Engineer: The target is S-protein homolog 13 from Arabidopsis thaliana. Its site is mostly strands, with neighbouring loops and a little helix.

Target sequence: GRLELKNEISGVASVRKAKLAVRCWSNEDDLGWNMLKPKQSRIWKFTTMNMWPFQKTEFRCQFRSGFGTTNEDVVTVFSVKDGFRKQCGVGGDECFWVAKRDGFYLRRIVKDGGGDSRKKYVDVLKSKWVWKW

Starting minibinder: QPLLSPEEQARLRAEFAEQLRREFERDPRLNGDLAGGAPTEAERAERRAERGGAEEVNPDIDPLNAAEFDAMLEDFADAELESELERLEAAQ

The two are predicted to dock like this:
Amino acid sequence: GRLELKNEISGVASVRKAKLAVRCWSNEDDLGWNMLKPKQSRIWKFTTMNMWPFQKTEFRCQFRSGFGTTNEDVVTVFSVKDGFRKQCGVGGDECFWVAKRDGFYLRRIVKDGGGDSRKKYVDVLKSKWVWKW
Amino acid sequence: QPLLSPEEQARLRAEFAEQLRREFERDPRLNGDLAGGAPTEAERAERRAERGGAEEVNPDIDPLNAAEFDAMLEDFADAELESELERLEAAQ
């Protein structure tokens, strides 16, 4: 499997507000706190397990931007569970998330349904940034 | 004239830094599917041996060390102060 988190926060006057802090973990790994500057990505590769009775592979994250946090304290960003894999696009083994000025998005590669354009994606808003102080 | 004195801004910034430290040091794994608390390092090592662990594709980029973590807290405290000052100004 593959997980990419990218910071695309832009259009802000303050460099500090354009930064993204992220901490991700699974049952096996704690990836620690990471800071993403604008246009920066963090990419992790891992072996997935999808065999009962073993725990299915799942990564969860906590996010903080200069505009606040996600509405939920913990966001699932990768899972081999049936309903989740379809959201990440073709194959479901690679998930790509994008932070923008207004919120946190899942970037899905959508099938080019016979058009002449290059591969397209759609960004699906998962949470606006919220200020919880 | 600024809405808050430099001393008031420093105090508020310190309060934000303290709240952020508590937030970032809290272990959210204790509230999720990890019933019975966060796994120990020995437990994580055993699970990695069974299935393999996650590996960052760009190994030159490590998780934050303690000094970098503190710098991150300061950056976000400054950002929170900026946001608070904007809210105070909008309430005029």

Analyst: Every structure and outcome here is computed, with effects judged from a predicted interface rather than measured.

Engineer: Take binder mutations L34→H, E56→F, V57→Y and R87→M. L34 grazes target N27, E56 meets target R42 and W44, V57 pairs backbones with target I43, and R87 has no steady partner. Favourable or unfavourable?

Analyst: Neither; the prediction looks neutral, so the start remains the working design. F56 settles among target W44, F46 and F59, and Y57 pairs with target K45. Lost salt bridges may offset the added packing.

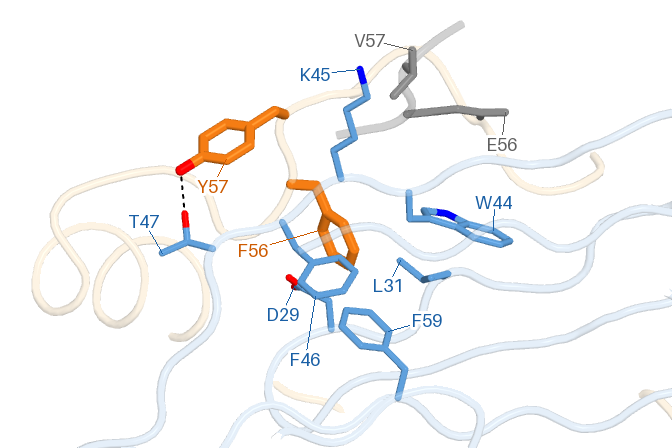
E56→F and V57→Y near target W44, K45 and F59, with old side chains gray, new ones orange and target residues blue. Only one of the repeated predictions is pictured each time, with dashes for its possible hydrogen bonds; the description keeps to bonds found in a majority of the models.

Engineer: In the loop, D62 brushes target N34, and L64 pairs backbones with target W33. Do D62→Q and L64→G push affinity up or down?

Analyst: Probably down, in the prediction. Neither new residue holds a contact. Glycine may loosen the backbone pairing while removing leucine's packing.

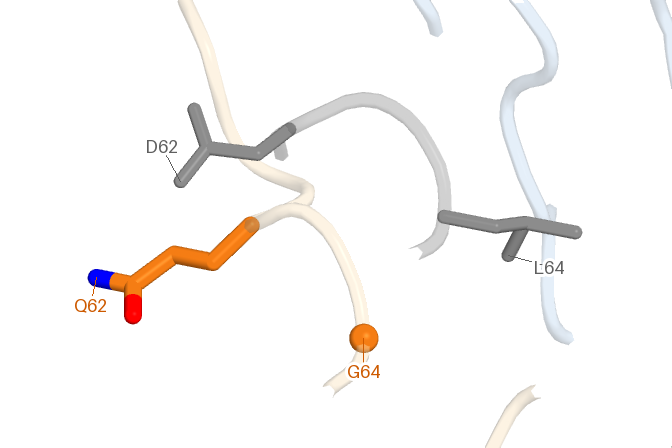
The binder mutations L64→G and D62→Q.

Engineer: R51 in helix 2 salt-bridges target E28, and F69 in helix 3 rests on target W33. How do R51→Q and F69→I change affinity?

Analyst: Predicted affinity is about unchanged. I69 hardly reaches W33, while Q51 finds target F54, perhaps compensating.

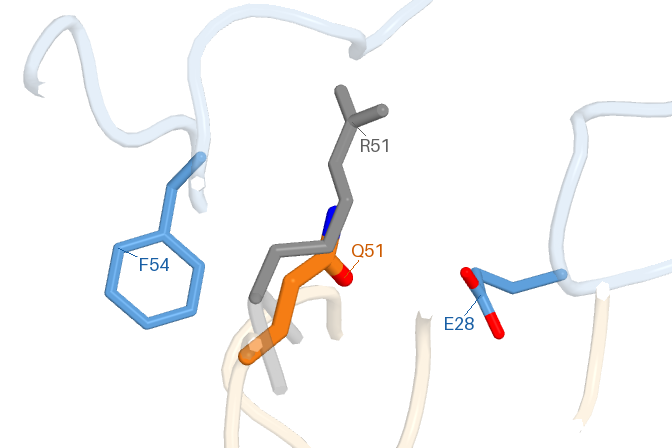
R51→Q with target E28 and F54.

Engineer: Are P59→A and E80→D favourable? Loop residue P59 has no steady partner; E80 in helix 3 salt-bridges target R64 and lies against W131 and W133.

Analyst: Favourable, as modelled, and both enter the working design. A59 grazes target W44, while D80 keeps those partners and adds a hydrogen bond to W131. The shorter acid may fit better, though neither mutation is isolated.

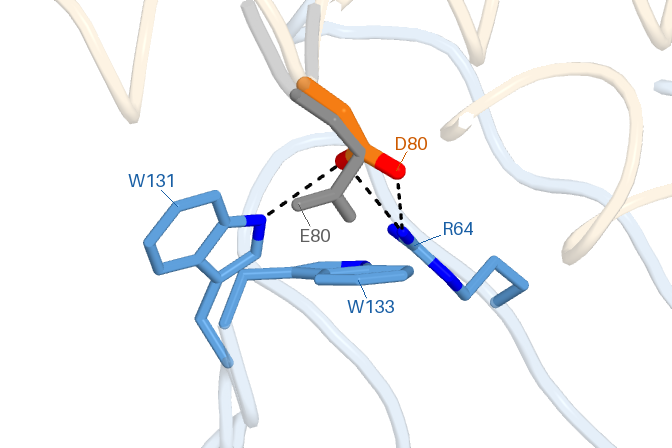
E80→D with target R64, W131 and W133.

Engineer: Consider Q19→E, P28→D, N31→Y and E56→V. Q19 touches target W133, P28 target W25, and N31 target D73, while E56 now only skims target F46. Up or down?

Analyst: Predicted affinity goes down. The pose shifts and E19 loses W133, although D28 salt-bridges target R23, and Y31 and V56 find packing. The charges at 19 and 28 may suit those aromatic surfaces poorly.

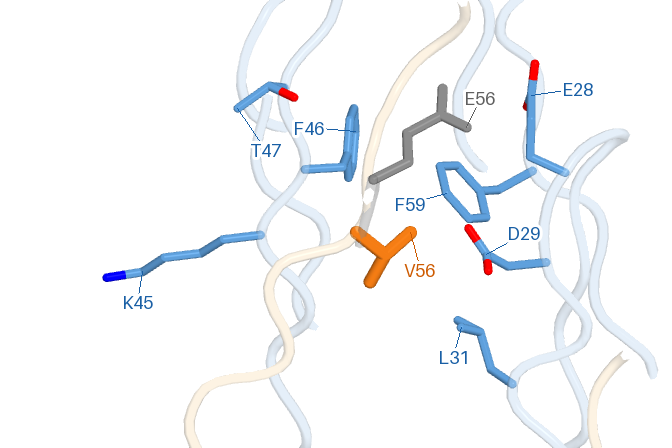
E56→V with target D29, F46 and F59.

Engineer: What do N31→Y and E56→V do alongside D75→E and S83→Q? In helix 3, D75 salt-bridges target K19, and S83 hydrogen-bonds to target K17.

Analyst: They probably leave modelled affinity unchanged. E75 and Q83 preserve those links, suggesting room for longer polar side chains. This also casts suspicion on E19 or D28 in the previous design.

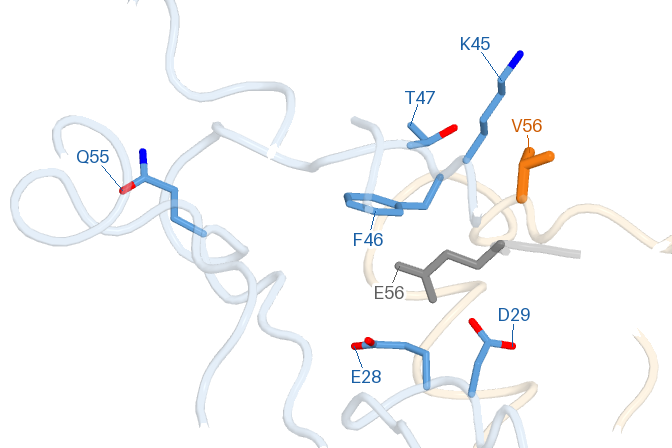
E56→V with target K45, F46 and T47.

Engineer: Is N31→Y with P63→L favourable? In the loops, N31 hydrogen-bonds to target D73, and P63 sits on target G32.

Analyst: It looks neutral in the prediction. Y31 meets target V74, and L63's backbone bonds to target N34, apparently an even trade.

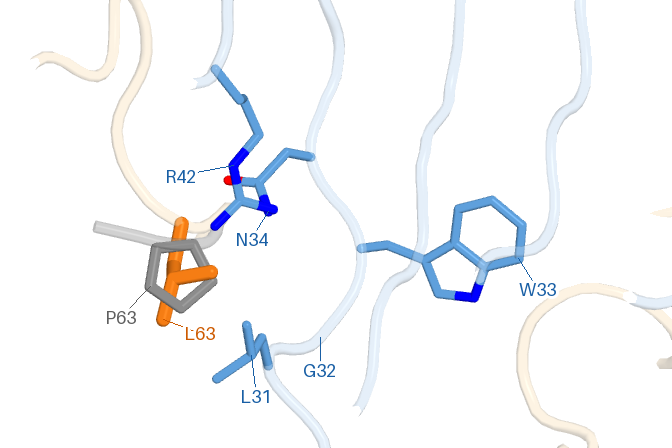
P63→L with target G32, W33 and N34.

Engineer: Loop residue A54 currently has no steady contact. Does A54→G move affinity up or down?

Analyst: Neither direction, the prediction suggests. Glycine just brushes target T47, so the methyl group probably contributes little.

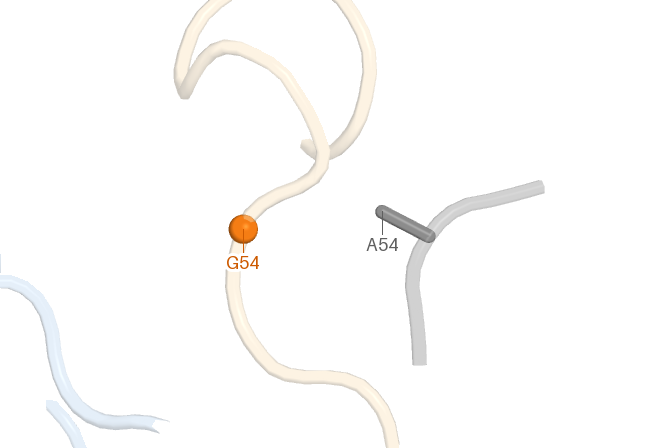
The binder mutation A54→G.

Engineer: How about R29→Y, R51→H, N58→W and S83→K? The old residues contact target W25, E28, K45 and K17, respectively.

Analyst: Expected affinity stays about level. Y29 retains W25, and W58 keeps the backbone pairing with K45. H51 and K83 lose their polar links, perhaps balanced by new bonds to the target backbone at S26 and T47.

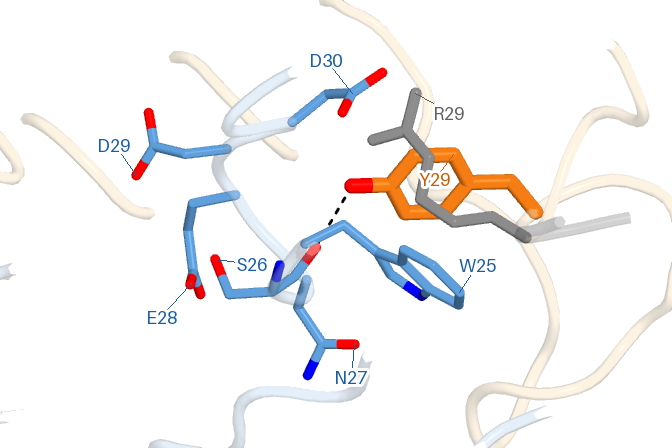
R29→Y with target W25, S26 and N27.

Engineer: G36, in a loop, has no lasting target contact. Is G36→N favourable or unfavourable?

Analyst: Slightly favourable, as computed, and it joins the working design. N36 reaches target V74. That may help, although designs with Y31 touch V74 without benefit, so loop shape could matter too.

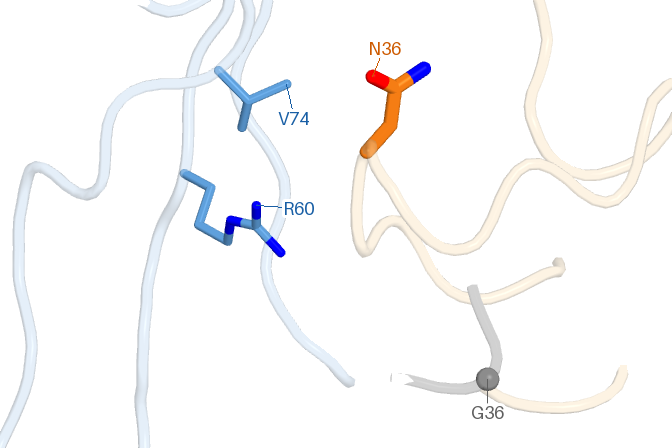
G36→N with target R60 and V74.

Engineer: Take P28→A, N36→R, I61→N and D80→N. P28 skims target R23, N36 and I61 touch target V74 and R42, and D80 salt-bridges target R64. Up or down?

Analyst: Neither, by the prediction. The pose shifts, R36 reaches target E28, and N61 bonds to target I43's backbone. N80 still hydrogen-bonds to R64, which may cushion the lost charge.

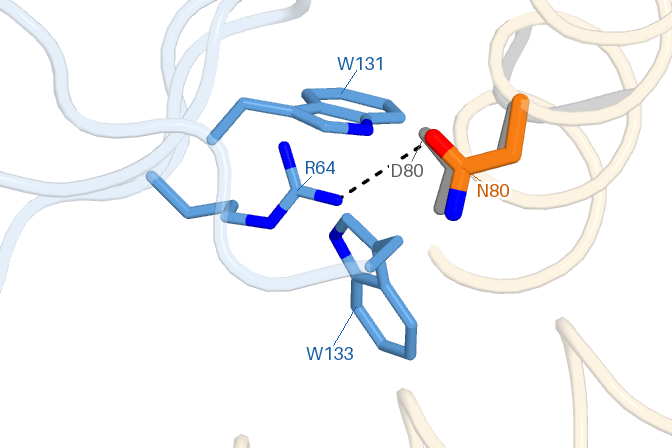
D80→N with target R64, W131 and W133.

Engineer: How do E56→V and N58→E change affinity? E56 has only glancing contacts, and N58 pairs backbones with target K45.

Analyst: Little change is predicted. V56 meets target D29 and F59, and binder E58 adds a salt bridge to K45. Binder R51 loses its bridge to target E28, possibly cancelling the gain.

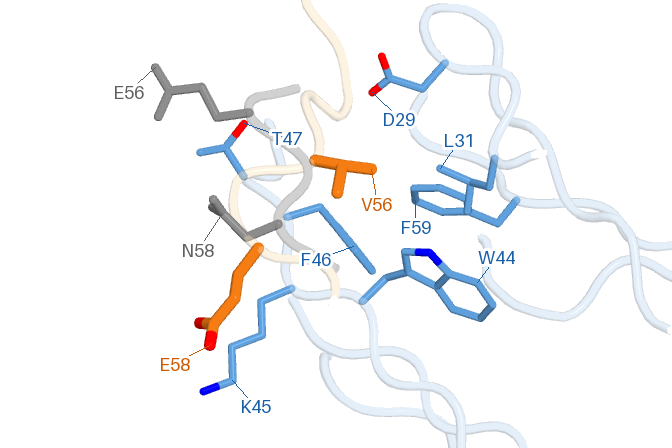
E56→V and N58→E with target D29, K45 and F59.

Engineer: Are N36→D, A54→V, A59→P and D80→A favourable? N36 touches target V74, both alanines skim the target, and D80 holds target R64.

Analyst: Unfavourable, as modelled. In a shifted pose, V54 nestles against target L31, W44 and F59, but D36 and P59 lack steady partners. A80 cannot bond to R64, a plausible cause among several.

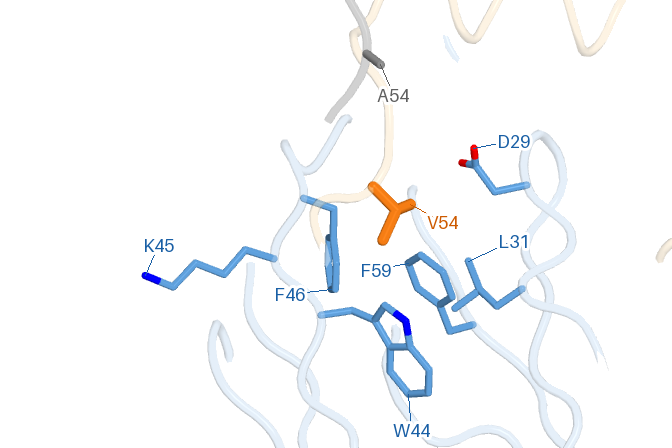
A54→V with target L31, W44 and F59.

Engineer: Consider A35→E, R51→N, A54→K and V57→Y. The alanines make faint contacts, R51 salt-bridges target E28, and V57 now sits against target L31, W44 and F59. Up or down?

Analyst: Neither direction is predicted. The pose shifts, with Y57 moving toward target F46. E35 salt-bridges target R60 and K81, perhaps making up for the bridge lost at 51.

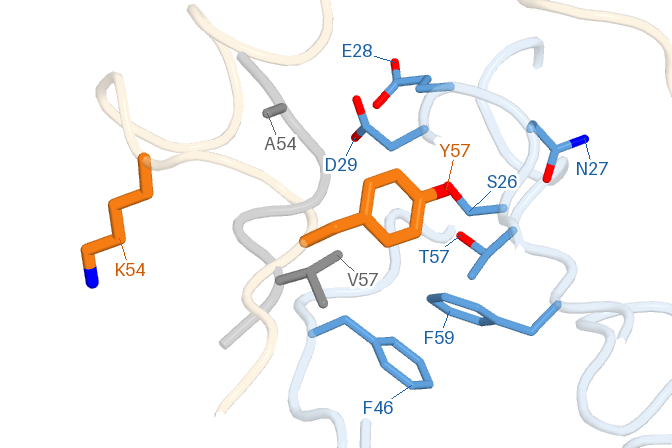
V57→Y and A54→K with target E28, F46 and F59.

Engineer: What follows from F24→V, R48→N, E50→Y and M72→L? F24 covers target A21, W33 and R64, R48 bonds to target E28, E50 grazes target F54, and M72 touches target A21 and M35.

Analyst: Slightly lower predicted affinity. The pose shifts; L72 keeps its partners and Y50 finds target T47, but V24 retains only W33 packing and N48 disengages. Those smaller side chains probably lack reach.

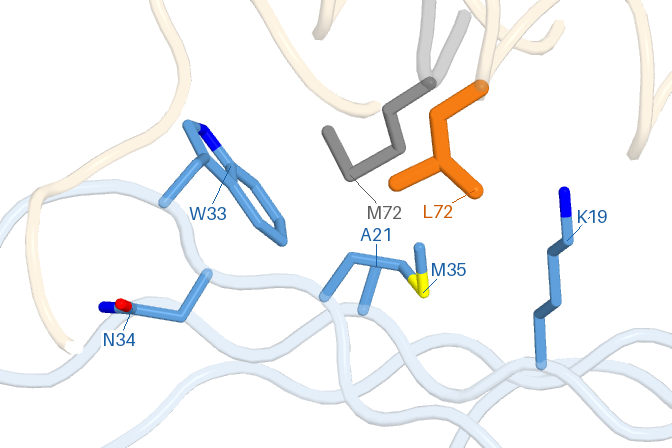
M72→L with target K19, A21 and M35.

Engineer: Are A54→G, N58→E, I61→V and E84→F favourable? A54 makes faint contacts, N58 and I61 meet target K45 and R42, and E84 in helix 3 has no steady partner.

Analyst: Favourable in the prediction, and all four enter the working design. The three loop positions keep similar contacts, while F84 lies against target W131. That aromatic packing is the likeliest contributor, since G54 and E58 appear in earlier neutral designs, but it is not isolated.

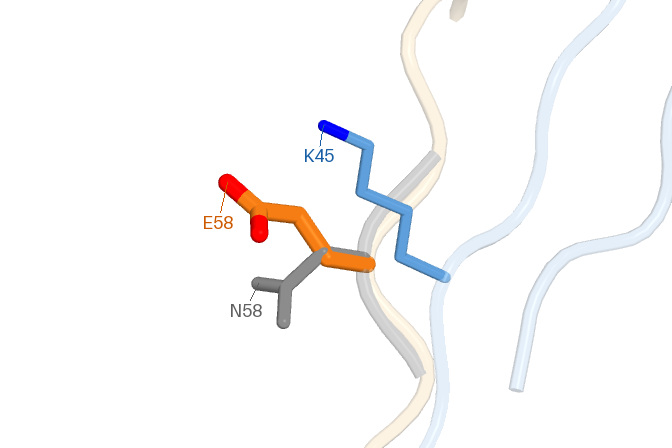
N58→E with target K45.

Engineer: Loop residue D33 lacks a partner, and R87 now leans on target W131. Do D33→L and R87→Q push affinity up or down?

Analyst: Neither, as computed. L33 gains target V74 while Q87 only brushes W131 and W133, perhaps another even exchange.

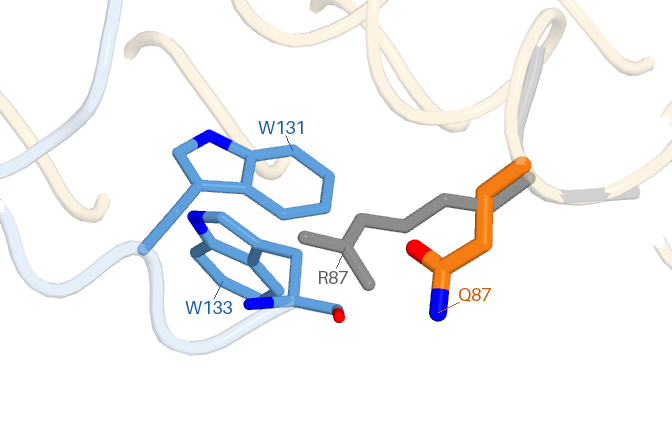
R87→Q with target W131 and W133.

Engineer: How do V61→N, D75→E, D80→N and S83→F change affinity? V61 touches target R42; the others make polar links to target K19, R64 and K17, respectively.

Analyst: They lower predicted affinity. N61 and E75 keep their partners, but N80 loses R64, and F83 swaps its hydrogen bond to K17 for packing. Both positions tolerate changes in other designs, so losing the two links together may be the cost.

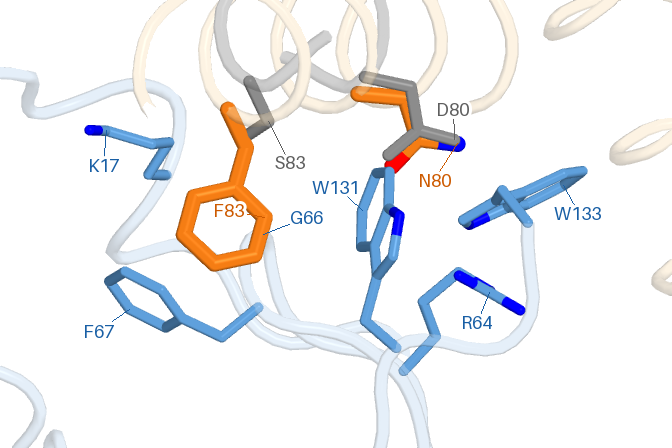
S83→F and D80→N with target K17, R64 and W131.

Engineer: V57 rests against target D29, L31, W44 and F59. Is V57→I favourable or unfavourable?

Analyst: Neither; it is predicted to be neutral. Isoleucine touches the same residues, so its extra carbon seems to add little.

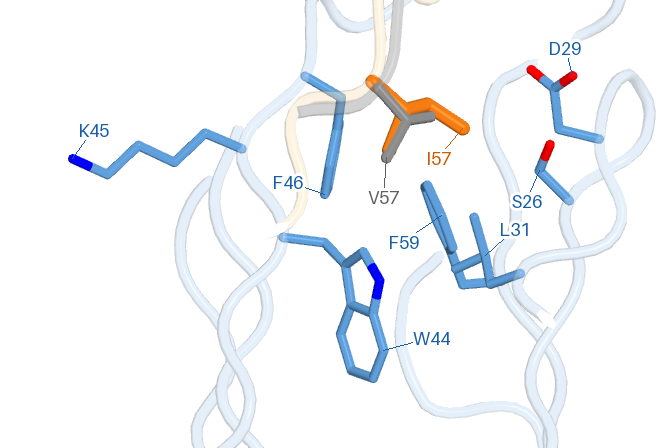
V57→I with target D29, L31, W44 and F59.

Engineer: Which design comes out best overall?

Analyst: The one carrying G36→N, A54→G, N58→E, P59→A, I61→V, E80→D and E84→F. It is predicted to be far better than the start, with moderate confidence in its interface.

Final sequence: QPLLSPEEQARLRAEFAEQLRREFERDPRLNGDLANGAPTEAERAERRAERGGGEEVEADVDPLNAAEFDAMLEDFADADLESFLERLEAAQ

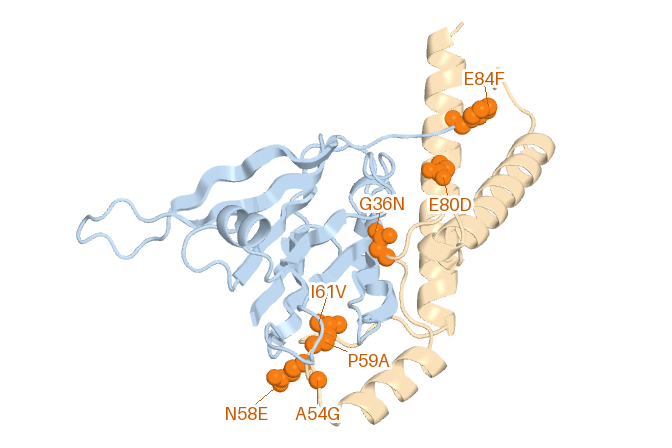
The final complex, with the target pale blue, the binder pale orange and changed side chains as orange spheres.

Engineer: What does this target want from a binder?

Analyst: The predictions favour a hydrophobic centre, with binder F24, L64, F69, M72 and F76 around target A21, W33 and M35. Binder positions 58, 60 and 64 pair backbones with target K45, I43 and W33. Position 58 accepts varied side chains, and valine or isoleucine suits 57. Asparagine at 36 helps slightly, and ends up beside target W25 and R60.

On helix 3, they favour acids facing target R16, K17 and K19, aspartate at 80 for target R64, and probably an aromatic at 84 against target W131.

They argue against glycine at 64, shrinking F24, acids at 19 and 28, and losing position 80's polar link to R64. Each warning is an inference from combined mutations, and whether any of these designs really binds is unknown.